# Sequence changes in a minibinder against immunity protein 10

The target is immunity protein 10 of a polymorphic toxin system from Streptomycetaceae, or possibly one domain of it. Its site consists mainly of strands and loops, with both nonpolar and charged side chains.

Target sequence: MAHEPLVTVETADFSVTYVLALDDDPETVEDVDAIIRARDSKKGWTATCMTPRMIAEEMDHRSTTGECAGGLYLRIPDIVIVREGGLDAMTRALVDLFGRYGMDTDVLPCFEDDEDEDD

The binder has 73 residues and meets the site through helices 1 and 3.

Starting sequence: SRILTTNEGTVMRAAFRWIMEAIERFREQVSDEFLRLAKEYVQAVKNGDVERAVAIYLILRGMMHPLIRRYPN

Predicted starting complex, target first:
């Protein structure tokens, strides 16, 4: 059965919504965007969750296309490197990260989700 | 058009912000295909078509990785 493109996991202090491609498996995915939203404010954060294997694969790909000085470097401002694939490991990483640094710091790129700004 | 849930709305707005920032930062390097897809993204969101919006966003994100990481030369 196909999964939903957006998978939301609720935690004690935030919700995180993962953006899954059609061929991603929530139990094993190794490169996924996450949107984190504070429960009690308009604050949100973004993260790009990747495993070391996927980082290496991405850099190898760029060595064939010539991008990023032939794969010499990778710069993703909101990267969170997680040792294992799957949304469970990624969520555990985000819970620890925000628990250690707090929901009111800029440990990841931060935005305010103000619905009135769309008008 | 379909009404988005709160979490869907949050994700769609965050993705749109990213798209606009990419266009602003890399204006001369952004392809016509990128701009066409960005317009299709907006339409998908207006229609409440989350599956299509997500698919388009992921394509746009993949297109921007080379631009963000590589300077023109």
């Amino acid at each position: 059965m196909a999964h939903e493109p957006l998978v939301t996991v609720e935690t004690a202090d935030f919700s995180v919504t993962y953006v899954l491609a059609l061929d991603d498996d929530p139990e094993t995915v190794e490169d996924v965007d996450a949107i984190i939203r504070a429960r009690d404010s308009k604050k949100g954060w973004t993260a790009t969750c990747m495993t070391p294997r996927m980082i290496a694969e991405e850099m190898d790909h760029r060595s064939t296309t010539g991008e990023c000085a032939g794969g010499l470097y990778l710069r993703i401002p909101d990267i969170v490197i997680v040792r294992e694939g799957g949304l469970d490991a990624m969520t555990r990483a985000l819970v620890d990260l925000f628990g250690r640094y707090g929901m009111d710091t800029d440990v990841l790129p931060c935005f305010e989700d103000d619905e009135d700004e769309d008008d | 058009s379909r009404i988005l849930t709160t979490n869907e709305g949050t994700v769609m707005r965050a993705a749109f912000r990213w798209i606009m920032e990419a266009i602003e930062r890399f204006r001369e390097q952004v392809s016509d295909e990128f701009l066409r897809l960005a317009k299709e993204y907006v339409q998908a969101v207006k229609n409440g078509d989350v599956e299509r919006a997500v698919a388009i966003y992921l394509i746009l994100r993949g297109m921007m990785h080379p631009l963000i990481r590589r300077y023109p030369n």

All structures here are predicted, and every outcome is computed from their interfaces rather than measured. Each round is compared with the baseline, the best design so far.

Round 1. P66Y replaces a helix 3 proline that rests against the target's Glu67. The predicted effect is negative, and the starting design remains the baseline. The variant cannot be placed reliably on the target, perhaps because the ring is too bulky here.

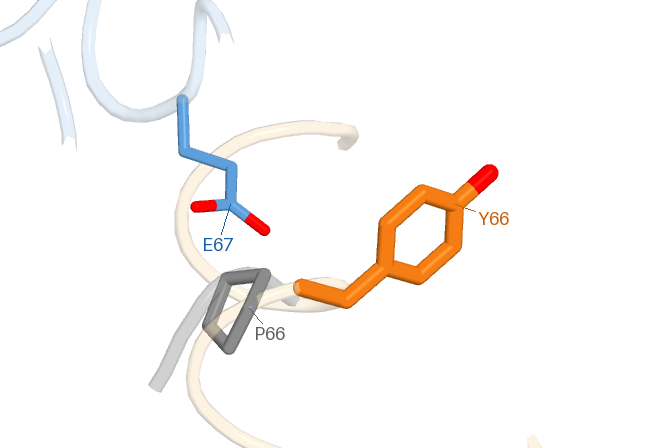
P66Y is overlaid on the earlier design's pose near target Glu67, with the old side chain gray, the new one orange and the target blue. In every panel, a dashed line is a polar contact in that particular model; some don't hold up in repeat predictions, and the text doesn't count them.

Round 2. In helix 1, Arg13 forms salt bridges with the target's Asp113 and Glu115. Mutation R13L has a negative predicted effect and is dropped. No dependable binding arrangement emerges, plausibly because leucine cannot pair with this acidic loop.

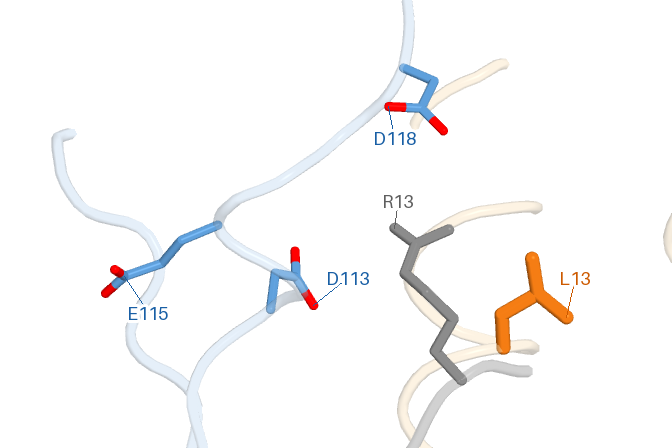
R13L is shown with target Asp113, Glu115 and Asp118.

Round 3. V50F enlarges a helix 3 valine that touches the target's Leu6. The predicted effect is negative, so valine stays. The binder's placement becomes uncertain, and a possible cause is too little room for phenylalanine.

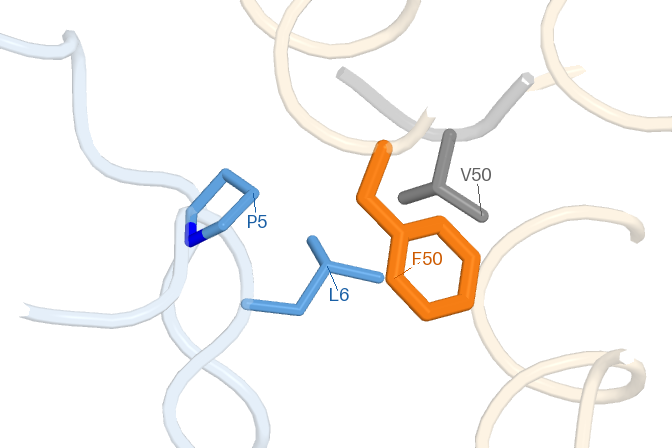
V50F appears beside target Pro5 and Leu6.

Round 4. R13S puts a small polar residue in place of the arginine paired with target Asp113 and Glu115. The prediction is negative, and arginine is retained. As with leucine, no trustworthy pose results, suggesting that polarity cannot replace arginine's charge and reach.

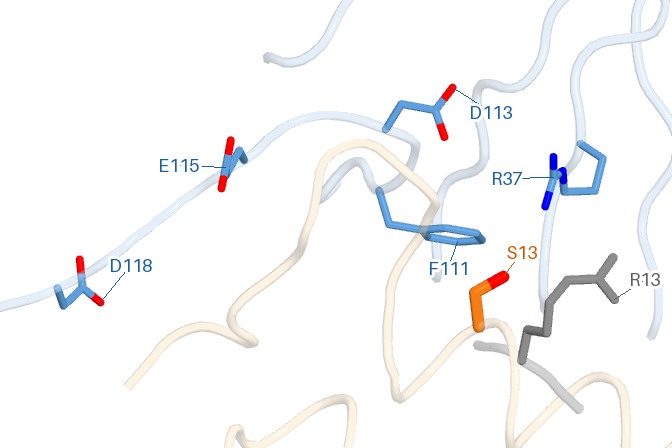
R13S is shown with target Arg37, Phe111, Asp113 and Glu115.

Round 5. T10F changes a helix 1 threonine that hydrogen-bonds to target Arg37 and Asp113 and touches Phe111. The predicted effect is strongly positive, making this variant the baseline. Phe10 lies against the target's Ile35, Arg37, Gly44, Phe111 and Asp113. The binder shifts: its Asn7 gains hydrogen bonds to target Thr8 and Thr17, and its Met12 replaces Glu8 against target Leu6. Broader packing and the new fit probably outweigh threonine's lost bonds.

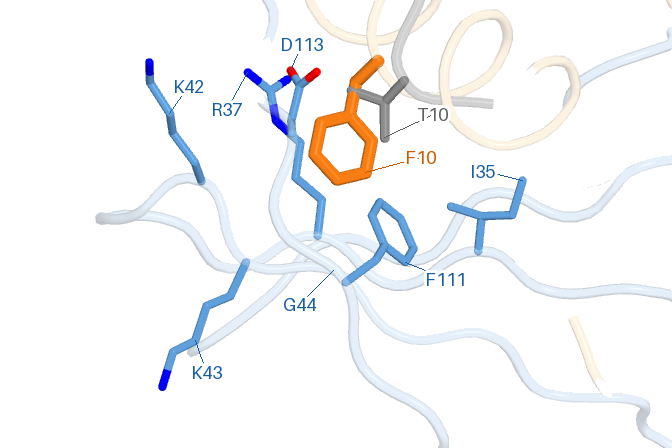
T10F is shown among target Ile35, Arg37, Gly44, Phe111 and Asp113.

Round 6. V54F and P72M come together. Val54 in helix 3 contacts target Pro5, Leu6 and Val19, while the binder's loop residue Pro72 grazes target Pro77. The pair has a strongly negative predicted effect and is discarded. The complex cannot be modelled with confidence. Crowding at position 54 is plausible, but neither mutation is tested alone.

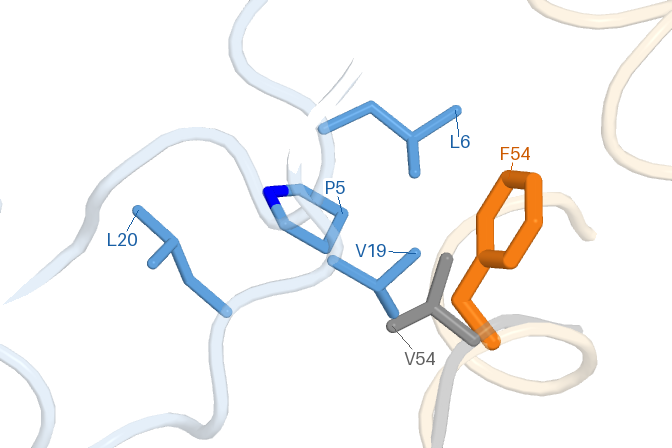
V54F appears with target Pro5, Leu6, Val19 and Leu20.

Round 7. W18K replaces a helix 1 tryptophan that has no consistent target contact. A large positive predicted effect follows, and lysine joins the baseline. Lys18 forms salt bridges with target Asp33 and Asp78 and touches Thr46. The pose shifts, and binder Arg69 leaves target Ile76. The gain probably comes from bringing a positive charge to two acidic side chains.

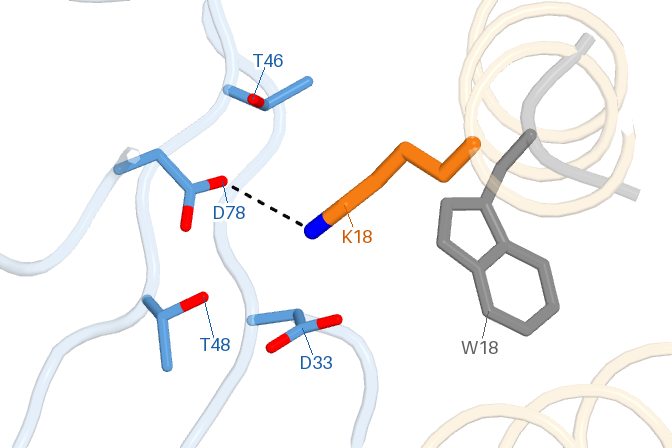
W18K is shown with target Asp33, Thr46, Thr48 and Asp78.

Round 8. A14M alters a helix 1 alanine lying against target Ile35 and Phe111, and V50W alters the valine on target Leu6. Their predicted effect is strongly negative, and neither is kept. Met14 keeps alanine's partners and adds target Asp113, but Trp50 only brushes target Pro5. Binder Glu21 gains contact with target Phe111 as Phe10 loses it, and binder Val11 leaves target Leu6. The added bulk may disturb a close fit at either position.

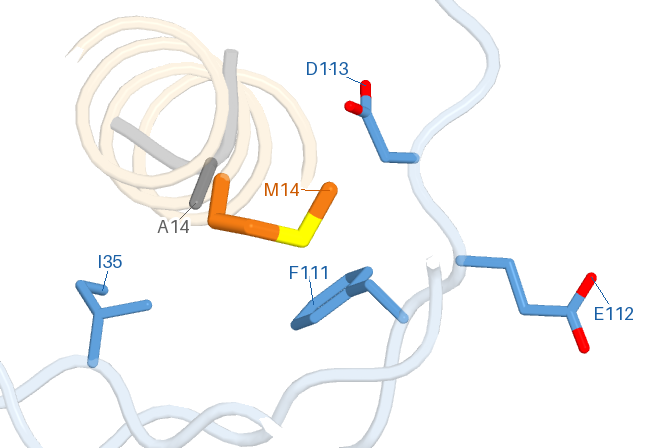
A14M appears with target Ile35, Phe111, Glu112 and Asp113.

Round 9. F10V shrinks the ring lying across target Ile35, Phe111 and their neighbours, while R13H replaces the partner of target Asp113 and Glu115. The baseline stands, as the predicted effect is strongly negative. Val10 reaches only target Arg37 and Asp113, and His13 makes no lasting contact. Lost packing and lost charge pairing may both contribute.

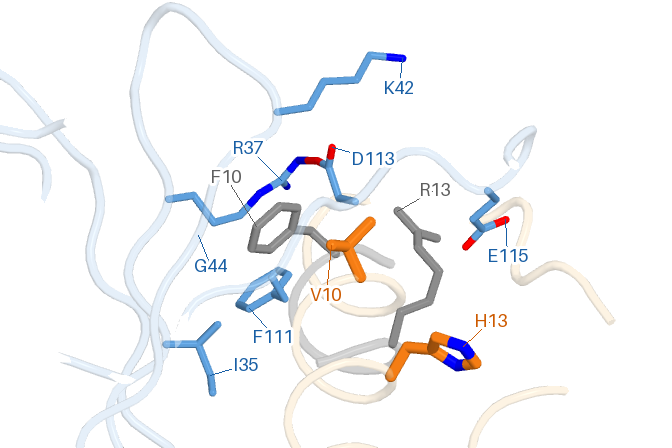
F10V and R13H are shown with target Ile35, Arg37, Phe111, Asp113 and Glu115.

Round 10. Asn7 in helix 1 hydrogen-bonds to target Thr8, Thr17 and Arg37. For N7S the predicted effect is negative, so asparagine stays. Serine only skims those three residues, probably because it is too short to bridge them. Binder Pro66 also loses its packing against target Glu67.

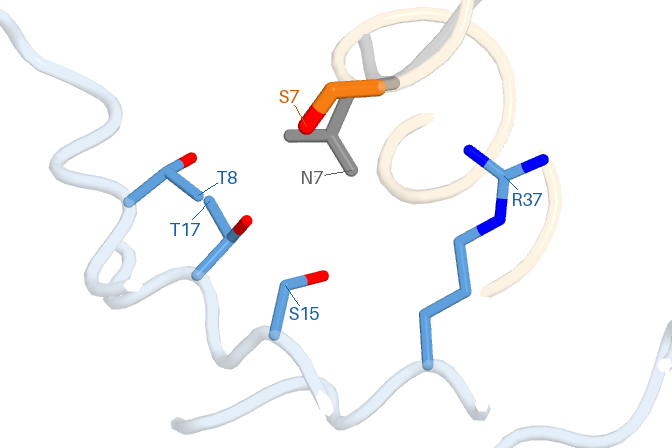
N7S appears with target Thr8, Ser15, Thr17 and Arg37.

Round 11. A15L in helix 1 and R69N in helix 3 change residues that now lack stable target contacts. The predicted effect is positive, and both are carried forward. Leu15 meets target Val19 and Ile35, while Asn69 touches target Cys68 and hydrogen-bonds to the Arg75 backbone. Binder Ile68 gains contact with target Pro77, and binder Arg70 pairs with target Glu67, although Lys18 and Tyr57 lose packing on target Thr46 and Val19, respectively. Either the nonpolar burial or the new polar bonds could explain the gain.

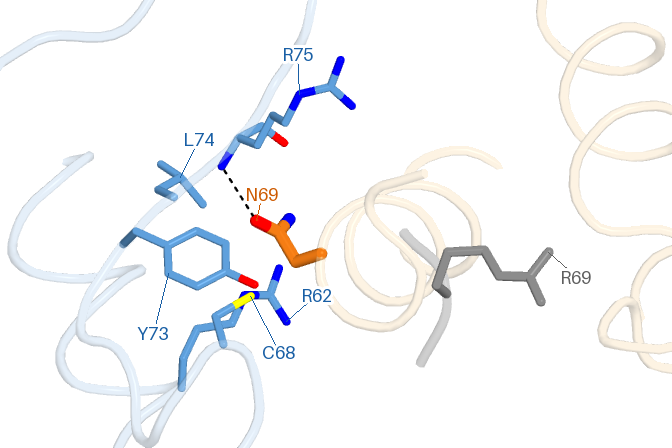
R69N is shown near target Arg62, Cys68 and Arg75, with the old binder overlaid on the new pose.

Round 12. N7E replaces the asparagine bonded to target Thr8, Thr17 and Arg37, and R61V replaces a helix 3 arginine paired with target Asp31 and Asp33. With a strongly negative predicted effect, both are set aside. No reliable placement is found. Disruption of either polar network could be responsible.

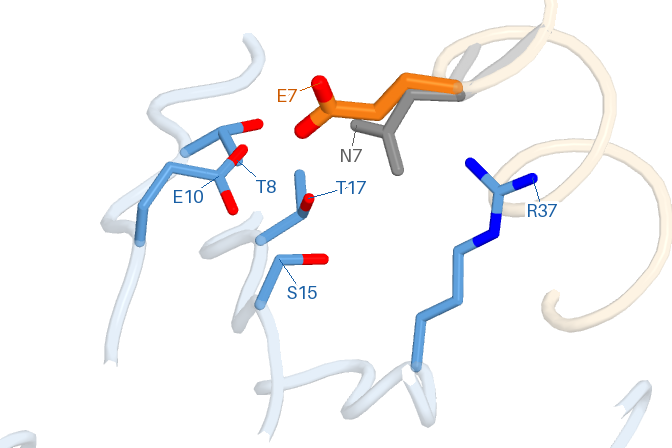
N7E is overlaid on the earlier design's pose near target Thr8, Glu10, Thr17 and Arg37.

Round 13. I68E and N69I alter helix 3 neighbours, the first touching target Pro77 and the second target Cys68 and the Arg75 backbone. The predicted effect is about neutral, and the baseline is unchanged. Glu68 makes only glancing contact with target Arg75 and Pro77, while Ile69 keeps Cys68 but loses the hydrogen bond. The lost contacts seem to contribute little.

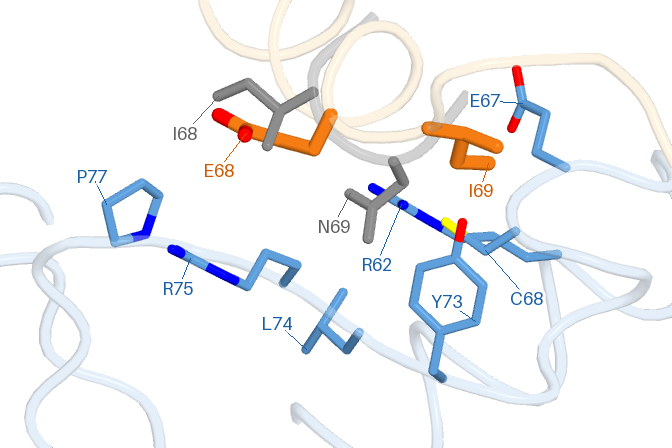
N69I and I68E appear with target Arg62, Cys68, Arg75 and Pro77.

Round 14. R70E reverses the charge of a helix 3 residue paired with target Glu67. The prediction hardly moves, so arginine remains. Glu70 scarcely reaches that partner, which suggests the salt bridge is dispensable.

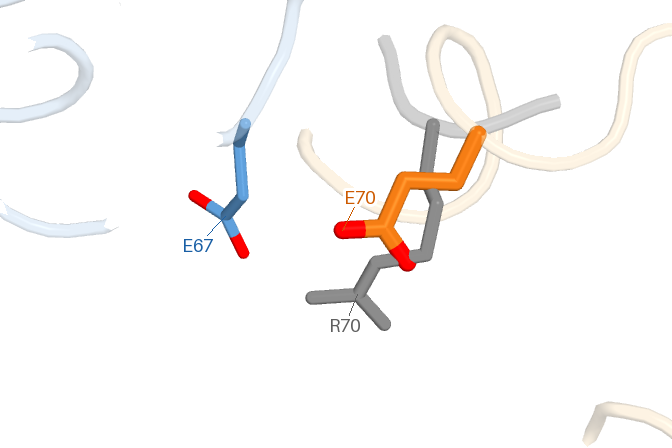
R70E is shown beside target Glu67.

Round 15. R17H replaces a helix 1 arginine that leans on target Phe111 and hydrogen-bonds to the Glu112 backbone. The predicted effect is negligible, and the mutation is not kept. His17 has no persistent contact, while binder Asn69 gains one with target Arg62. Arg17 is probably a minor contributor.

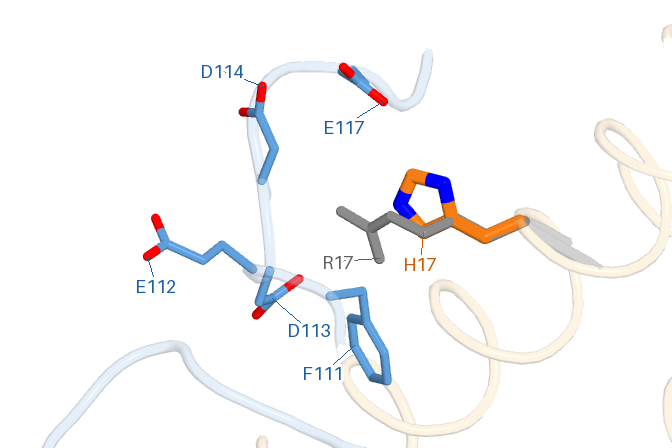
R17H appears with target Phe111, Glu112, Asp113 and Asp114.

Round 16. P66D changes the helix 3 proline, which by now only grazes target Arg62 and Glu67. The predicted effect is positive, and the variant becomes the baseline. Asp66 forms a salt bridge with target Arg62 despite the like charge of Glu67 nearby, and binder Ile68 gains contact with target Arg75. Since tyrosine fares worse than proline in an earlier baseline, charge pairing is a likelier explanation than proline's removal alone.

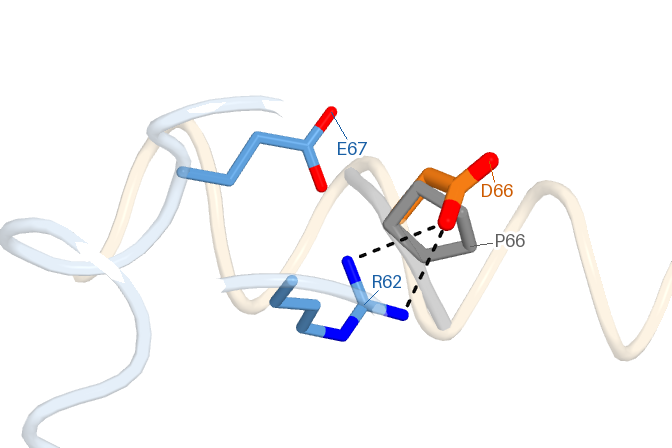
P66D is shown with target Arg62 and Glu67.

The best design overall carries T10F, A15L, W18K, P66D and R69N. Its interface is confidently modelled, and its predicted binding ranks far above that of the start.

Final sequence: SRILTTNEGFVMRALFRKIMEAIERFREQVSDEFLRLAKEYVQAVKNGDVERAVAIYLILRGMMHDLINRYPN

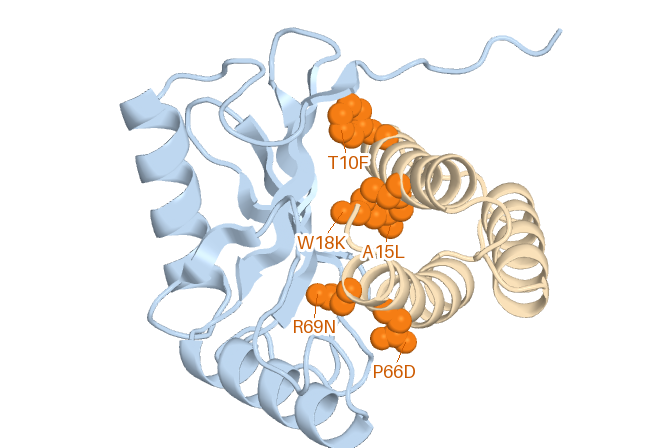
The final complex has the target in pale blue and the binder in pale orange, with side chains that differ from the start as orange spheres.

For this target, the predictions favor a binder with close nonpolar packing and well-matched charges. Helix 1 does best with an aromatic ring at position 10, asparagine's hydrogen bonds at 7, and long positive side chains at 13 and 18, facing target Asp113 and Asp78. Binder Val11, Ala14 and Leu15 complete the packing around target Ile35. In helix 3, the predictions favor compact valines at 50 and 54, arginine at 61 opposite target Asp31 and Asp33, and aspartate at 66 opposite target Arg62. The evidence for positions 14, 15, 54 and 61 comes only from paired mutations. Binder positions 17 and 68 to 70 tolerate the substitutions tried. The predictions argue against adding bulk at 14, 50 or 54, placing tyrosine at 66, shortening 7 or 10, and removing the positive charge at 13 or 61.